Redesigning a minibinder against a SnoaL-like protein from Bosea

The binder covered a surface of the Bosea SnoaL-like protein made of a short helix, the loop after it and several strands, where hydrophobic side chains lay among arginines and exposed backbone. All structures and binding effects described here came from computational prediction, not from experiment.

Target sequence, possibly one domain of the full protein: MDSQEKQSIEQACRTLLAEYAVAVDRGDGAAMVALFTPDGTLRRGDLTLRGPDEIPTILGKRPDDLVMRHLLTTVHIRIIDGANAEGLSYYMVYNGRGTELPLPMSQPFSIGDWRSRFVRTEGGWKLADQQIARTFVTK

Starting binder, 92 residues: MRELSPEEAARLERIAERQREIMRGFKTTAQRVNYAWFLIDRLAERSGGDQELVNRGIAIVMDAESMDDLAELISPYLTPEELEELRREARR

Folding the sequences together gives this model.
Amino acid sequence: MDSQEKQSIEQACRTLLAEYAVAVDRGDGAAMVALFTPDGTLRRGDLTLRGPDEIPTILGKRPDDLVMRHLLTTVHIRIIDGANAEGLSYYMVYNGRGTELPLPMSQPFSIGDWRSRFVRTEGGWKLADQQIARTFVTK
Amino acid sequence: MRELSPEEAARLERIAERQREIMRGFKTTAQRVNYAWFLIDRLAERSGGDQELVNRGIAIVMDAESMDDLAELISPYLTPEELEELRREARR
């Protein structure tokens, strides 16, 4: 695998992570589902959500005035081969409710890891698994 | 920082433990997640719209390793009767 192909794969995987963050922040279940393989999983702790019927339930019935930002920081992509990659990303998340921006600044609600597995499909690169693990929380 | 009396601490722990039991007792993941969102809505009402508190609850539903983490956050604000009311709603 040459350097150009490796860079293309890494860019595709990074794009998926950015789109995941935006979909979650918008509460956009359809956009979120589109990033996963049909049998893909969203996991954390005691929760495993598989496929297009279960994954969007994590978004729930959100208040219309929810403002959420998942901020990606470190993103490390490990290419396994031309069809498989893994990611370790650090995220910070801020939440607030309000109809008028900007909202008051606060500490991040949590900092954690996204541990991702990516696969290449006929429709492009997709998430096969997105695992969330918190490392810090605001009390 | 106020220390709780032994009676207050025991009462809050009973509410928190009941909430954890209800959460674990749901048949489907969707019911568990819906219950968690219902708890957050009620927390917002009972806390007078405390923005920071509600945002902590939302973060637990979205990112915590266990939704049982919500129990301690909500126990000062909800009654056992409310826990059962919301349990029935989530089962529908």

The binder's second helix lay against target L47, L49 and the stretch from T57 to R62. Its third helix and the following loop reached target R44, F109 and R134. Each round altered the running best, initially the starting design, and was compared with it.

Round 1. A59G removed a methyl group in the binder's third helix that rested against target F109. The replacement was predicted to be harmless, and the running best stood. Glycine only grazed target N95 and F109, suggesting that the methyl contact had contributed little.

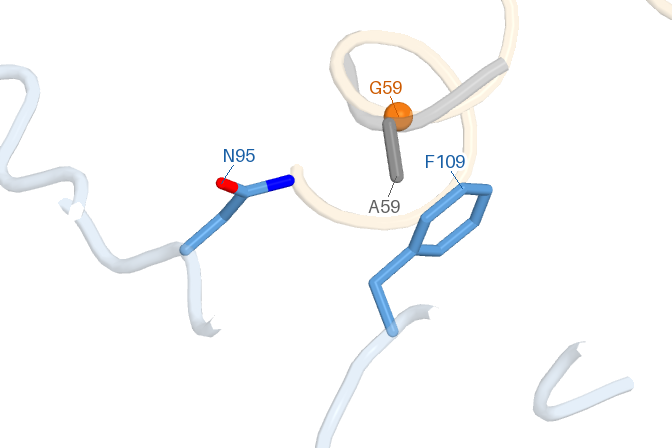
A59G beside target N95 and F109, with the old side chain gray, the new one orange and target residues blue. Each close-up shows one of several predicted models, with close polar atoms joined by dashes; the description keeps to bonds found in a majority of the models.

Round 2. T29D replaced a second-helix threonine that lay against target L47 and L49. Predicted affinity was higher, and this became the running best. Aspartate kept the L47 contact and hydrogen-bonded to the backbone of target T48, while binder W37 gained a bond to the backbone of target T57. A carboxylate is a good partner for an exposed backbone amide, which may explain the gain.

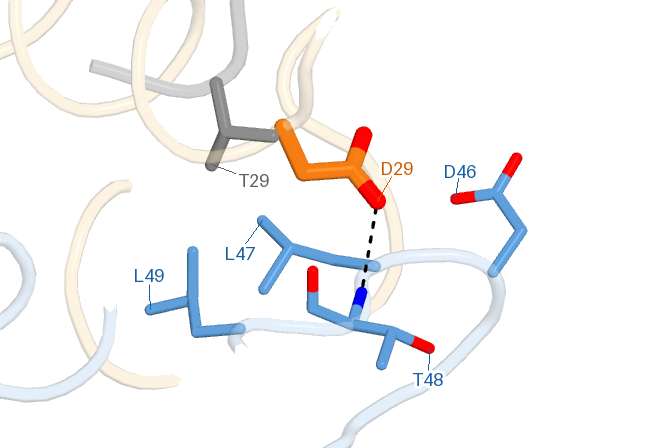
T29D with target D46, L47, T48 and L49.

Round 3. W37T exchanged the second-helix tryptophan that bonded to the target's T57 backbone and covered L59, G60 and R62. It was predicted to destabilize the complex severely and was dropped. Threonine reached only target G60 and K61. A new salt bridge from binder D41 to target K61 apparently could not make up for the broad ring and its hydrogen bond.

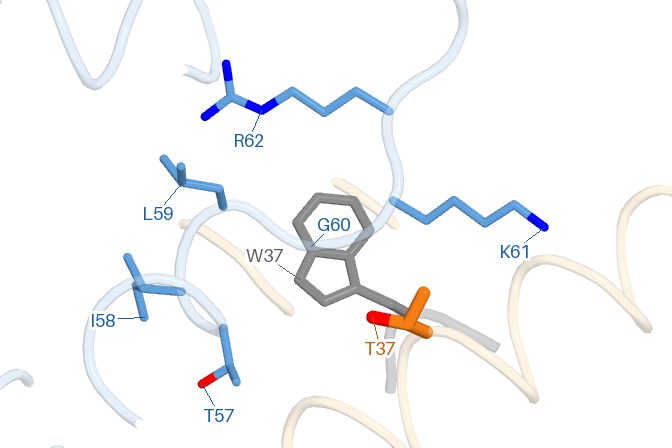
W37T with target residues T57 through R62.

Round 4. A64Y put an aromatic ring in the binder loop, where alanine had hydrogen-bonded through its backbone to target R44. The predicted effect was neutral, so alanine stayed. Tyrosine kept that bond, touched target R134 and V137, and bonded to the backbone of T138. Why these additions brought no benefit was unclear.

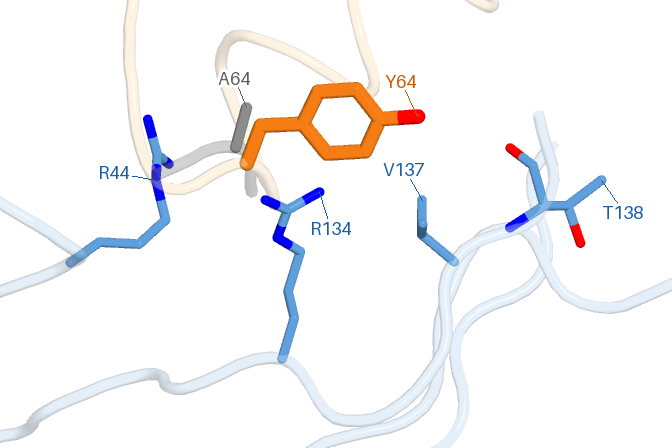
A64Y with target R44, R134, V137 and T138.

Round 5. D29A+M62F changed the aspartate bonded to target T48 and a third-helix methionine that touched target M68 and bonded through its backbone to R44. The pair underperformed badly in silico and was discarded. Alanine lost the T48 bond, while phenylalanine left M68, leaned on target R44 and made a backbone bond with R134. Either change could have been responsible.

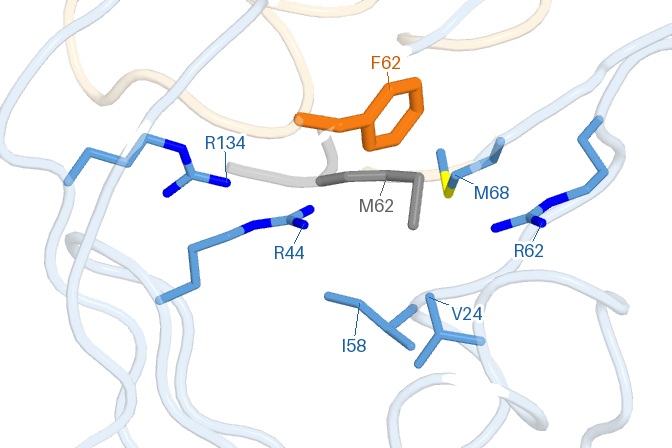
M62F with target V24, R44, I58, R62, M68 and R134.

Round 6. W37F substituted a smaller aromatic for the tryptophan spanning target T57 to R62. Predicted affinity was lower, and tryptophan was retained. Phenylalanine contacted target I58, L59 and G60 but had no ring NH to offer the T57 backbone. Its milder penalty compared with threonine suggested that both ring area and hydrogen bonding mattered.

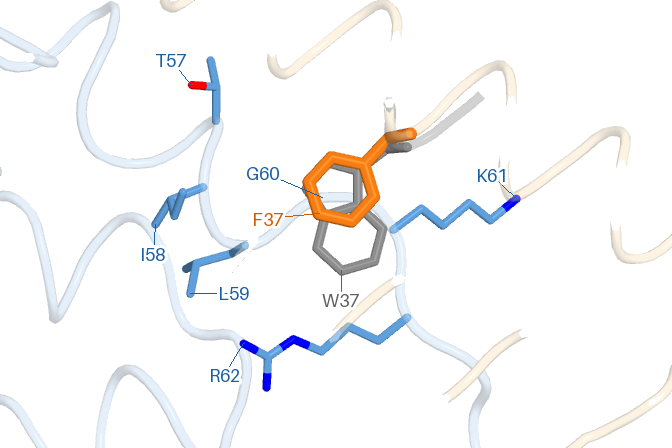
W37F with target residues T57 through R62.

Round 7. D63Q lengthened and neutralized a residue at the end of the third helix that touched target R134 and made a backbone hydrogen bond with it. This was predicted to stabilize the complex and joined T29D in the running best. Glutamine preserved both interactions and also reached target F109, while binder E65 gained contact with target R44. The extra reach probably helped.

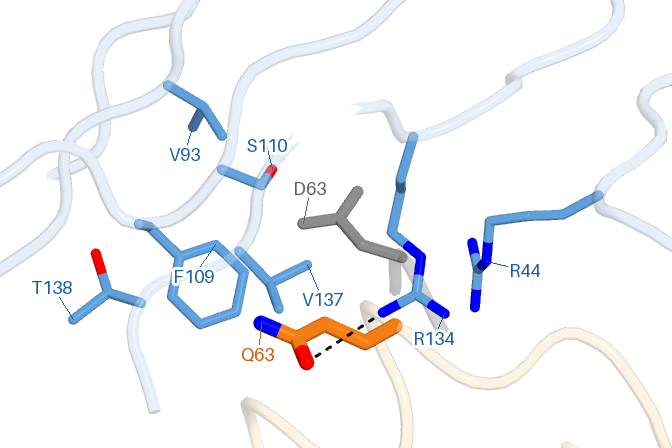
D63Q with target R44, V93, F109, S110 and R134.

Round 8. E65D shortened a loop glutamate that touched target R44 and G45, formed a salt bridge with R134 and paired backbone to backbone with D46. Predicted affinity hardly moved, and the replacement was not kept. Only the D46 bond remained, while binder V33 and W37 gained contacts with target I58. Either the salt bridge was dispensable or those gains offset its loss.

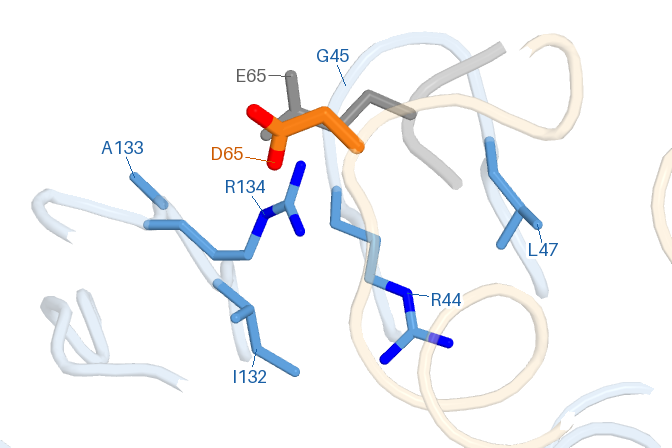
E65D with target R44, G45, L47 and R134.

Round 9. L70Y altered a fourth-helix leucine that only brushed target L47. The predicted effect was negative, so leucine remained. Tyrosine found no lasting partner on the target, and binder E65 lost touch with target R44. The larger ring may have disturbed the binder's own packing, though the contacts did not establish this.

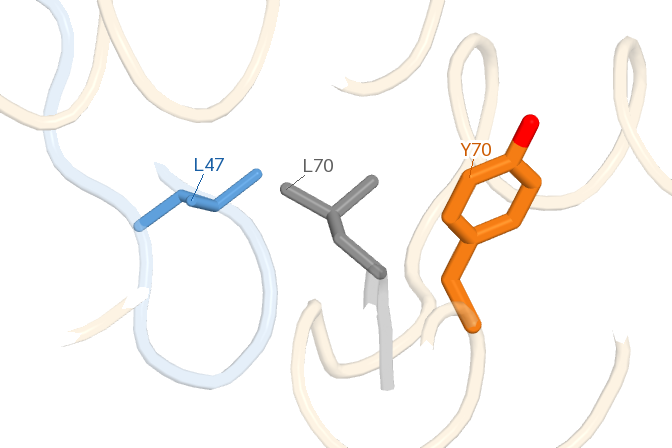
L70Y near target L47.

Round 10. V33T introduced a hydroxyl into a second-helix valine resting on target T57. It was predicted to be harmful and was set aside. Threonine touched target T57 and I58, but binder N55 lost its hydrogen bond to target R97. A polar group was probably a poor match for the nearby leucines and isoleucine.

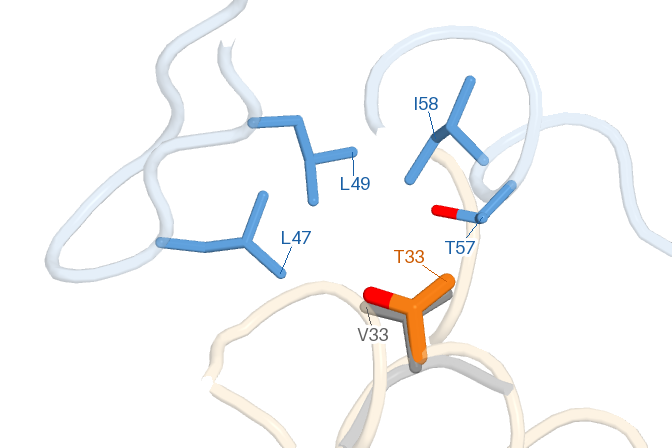
V33T with target L47, L49, T57 and I58.

Round 11. D41Q+E65V removed two acids: a second-helix aspartate in faint contact with target K61, and the loop glutamate bridging to target R134. The predicted effect was strongly negative, and neither was adopted. The variant could not be placed reliably on the target, so its contacts were unknown and the loss could not be assigned to either replacement.

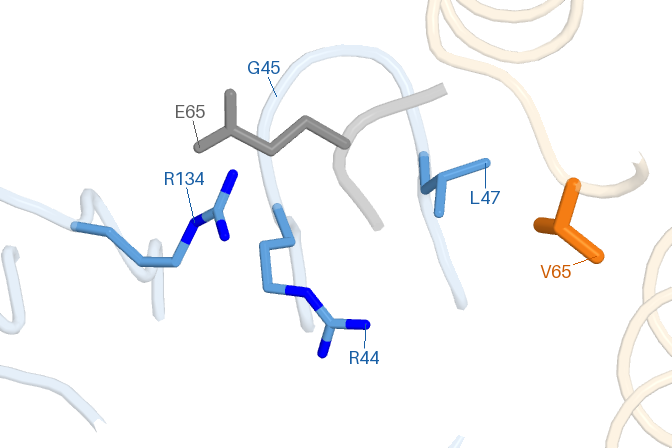
E65V laid onto the earlier design's pose, with target R44, G45, L47 and R134.

Round 12. A30M enlarged a second-helix alanine sitting against target E54. Predicted affinity was much lower, leaving the running best unchanged. Methionine touched target E54 and T57, but hydrogen bonds from binder N55 to target R97 and binder Q63 to target R134 disappeared. Added bulk between the helices may have nudged the binder out of position.

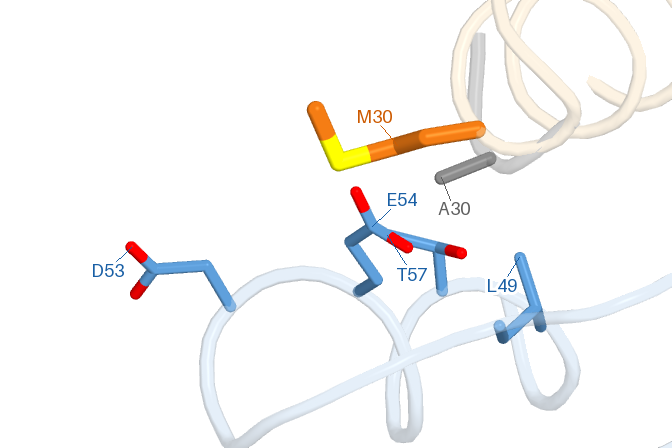
A30M with target L49, D53, E54 and T57.

Round 13. A30T placed a short, branched side chain at the same spot against target E54. It was predicted to be very harmful and was rejected. Threonine touched target T57 instead, and the same bonds to target R97 and R134 were lost, despite new backbone bonds to R44 and D46. Even modest extra bulk seemed to fit poorly here.

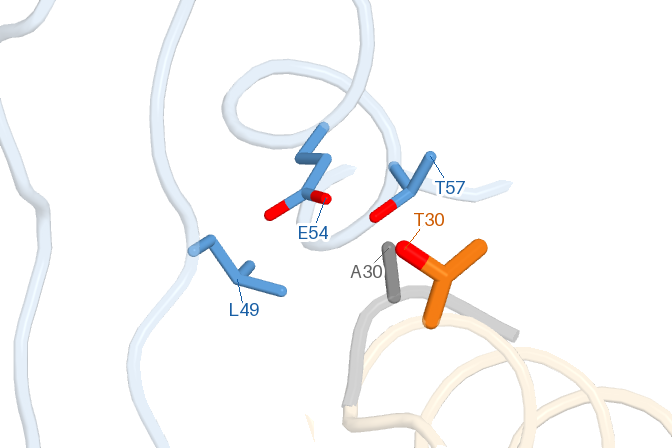
A30T with target L49, E54 and T57.

Round 14. A64Q replaced the loop alanine whose backbone bonded to target R44. The variant fell far short of the running best in silico and was abandoned. The bond survived, but binder E65 lost its salt bridge to target R134 and binder N55 its bond to target R97. Since tyrosine had been tolerated here in an earlier design, size alone did not explain the result.

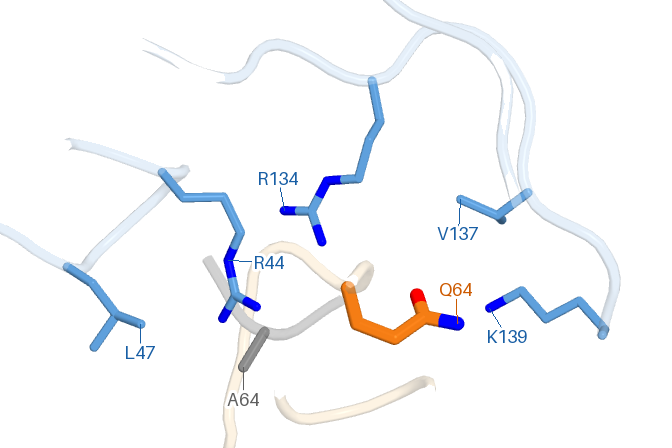
A64Q with target R44, L47, R134, V137 and K139.

Round 15. Q63E+E65D changed the glutamine touching target F109 and R134 together with the glutamate bridging to R134. The combination was predicted to be harmless, with no gain to carry forward. Binder E63 left target F109 but hydrogen-bonded to S110 and still touched R134, while binder D65 contacted only target G45. An acid was evidently tolerable at position 63 in this setting.

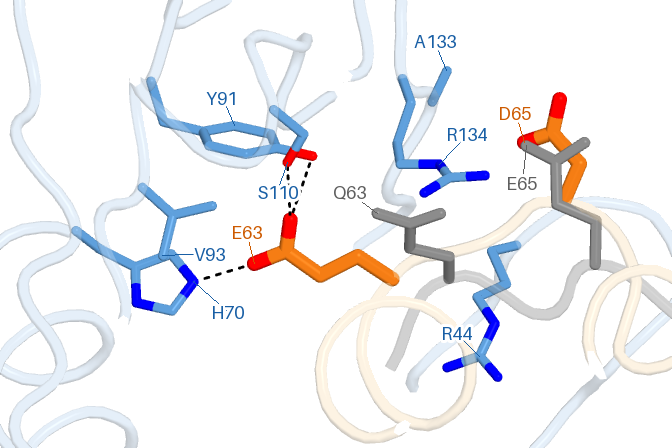
Q63E+E65D with target R44, H70, Y91, V93, S110 and R134.

Round 16. S66L made a loop serine hydrophobic where it had skimmed target D46 and L47. The complex was predicted to be destabilized, so serine was kept. Leucine settled against target L47, but binder Q63 lost its backbone bond with target R134 and binder E65 its contact with R44. The new contact may have come at the cost of the loop's fit.

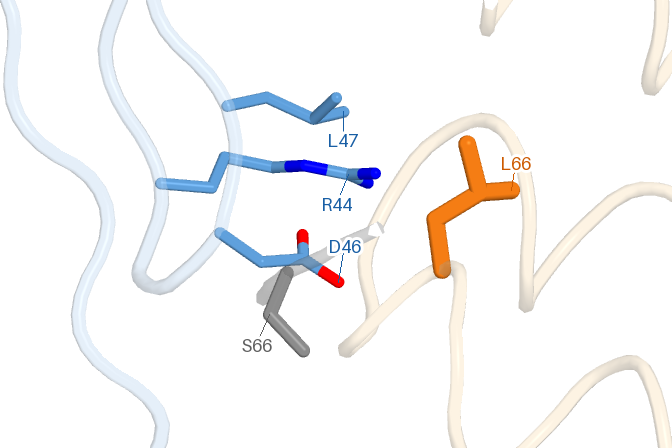
S66L with target R44, D46 and L47, the old binder laid onto the new pose.

Round 17. A30P+E65D combined changes to the alanine against target E54 and the glutamate bridging to target R134. Predicted affinity dropped steeply, and the pair was discarded. No trustworthy binding arrangement emerged. Because E65D alone had been neutral, suspicion fell on proline, which lacks a backbone NH and can distort a helix.

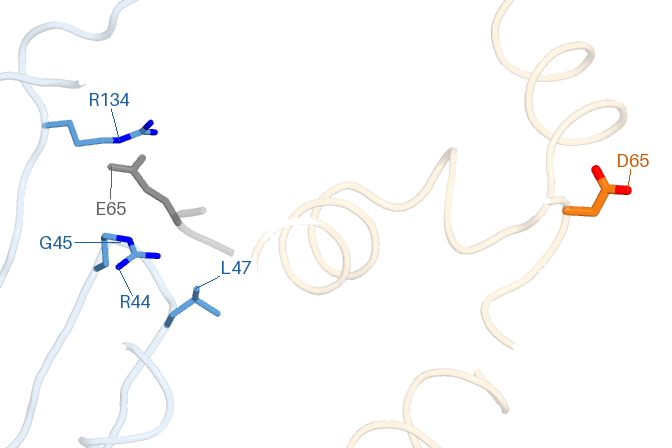
E65D laid onto the earlier design's pose, with target R44, G45, L47 and R134.

Round 18. D29T+Q63E restored threonine in place of the aspartate bonded to target T48 and acidified the glutamine touching target F109 and R134. The pair was predicted to be highly harmful and was not retained. The binder shifted, with its E63 bonding to target H70 and Y91, while the backbone bonds to target T48 and T57 vanished. Round 2 suggested that losing the aspartate contributed, but the shift could have involved both replacements.

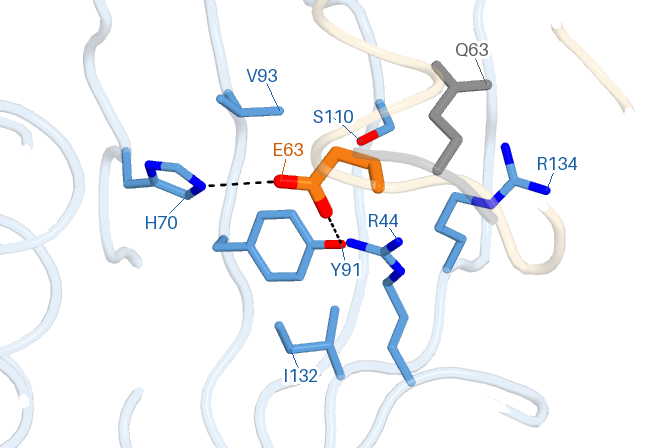
Q63E with target R44, H70, Y91, V93, S110 and R134.

Round 19. V54Q+A64G changed a third-helix valine at the fringe of target R97 and the loop alanine bonded to target R44. The pair outperformed the running best in silico and replaced it. Glutamine hydrogen-bonded to target R97, glycine kept the backbone bond to R44, and binder V33 and W37 engaged target I58. The new polar contact or a more flexible loop could have helped, but neither replacement was tested alone.

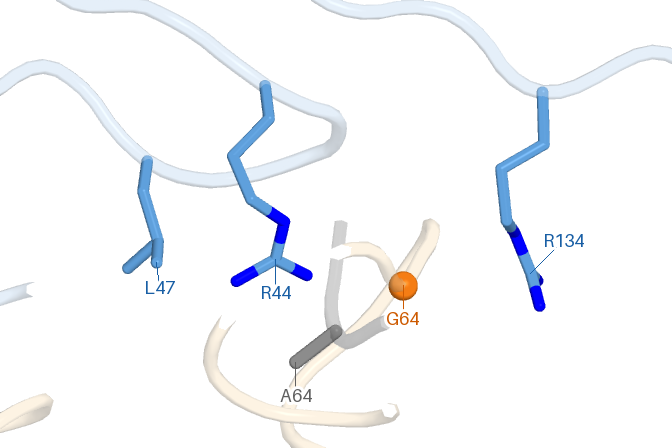
A64G with target R44, L47 and R134.

The best design overall carried T29D+V54Q+D63Q+A64G. Its predicted affinity was much higher than that of the starting binder, and its interface was modelled with confidence.

Final sequence: MRELSPEEAARLERIAERQREIMRGFKTDAQRVNYAWFLIDRLAERSGGDQELQNRGIAIVMQGESMDDLAELISPYLTPEELEELRREARR

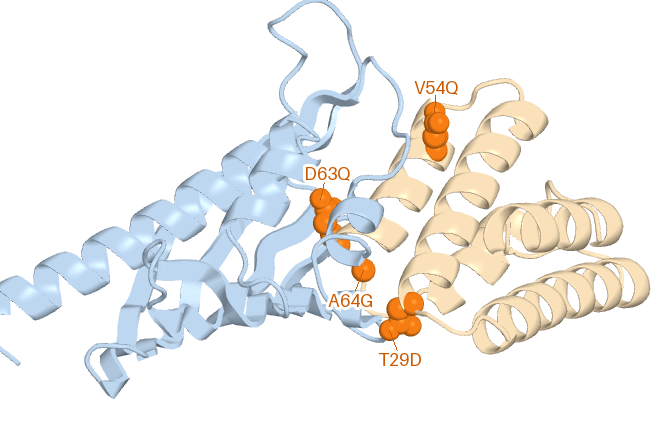
The final complex, with the target pale blue, the binder pale orange and side chains that differ from the start as orange spheres.

On the binder's second helix, the predictions favored aspartate at 29 for the target's T48 backbone, a small alanine at 30 against target E54, and nonpolar valine at 33 among target L47, L49, T57 and I58. At 37 they favored tryptophan, which both covered the target's helix end and bonded to its backbone.

Further along the binder, they favored polar amides at 54 and 55 facing target R97, and a side chain with glutamine's reach at 63, near target F109 and R134. Binder residues 60 to 67 supplied backbone bonds to target R44, D46 and R134, with methionine at 62, glycine at 64 and an acid at 65. Support for Q54 and G64 applied only to the pair.

The predictions argued against larger residues or proline at binder position 30, threonine at 33, smaller side chains at 37, glutamine at 64, leucine at 66 and tyrosine at 70. Extra contacts often brought no predicted gain, especially when existing hydrogen bonds were lost elsewhere.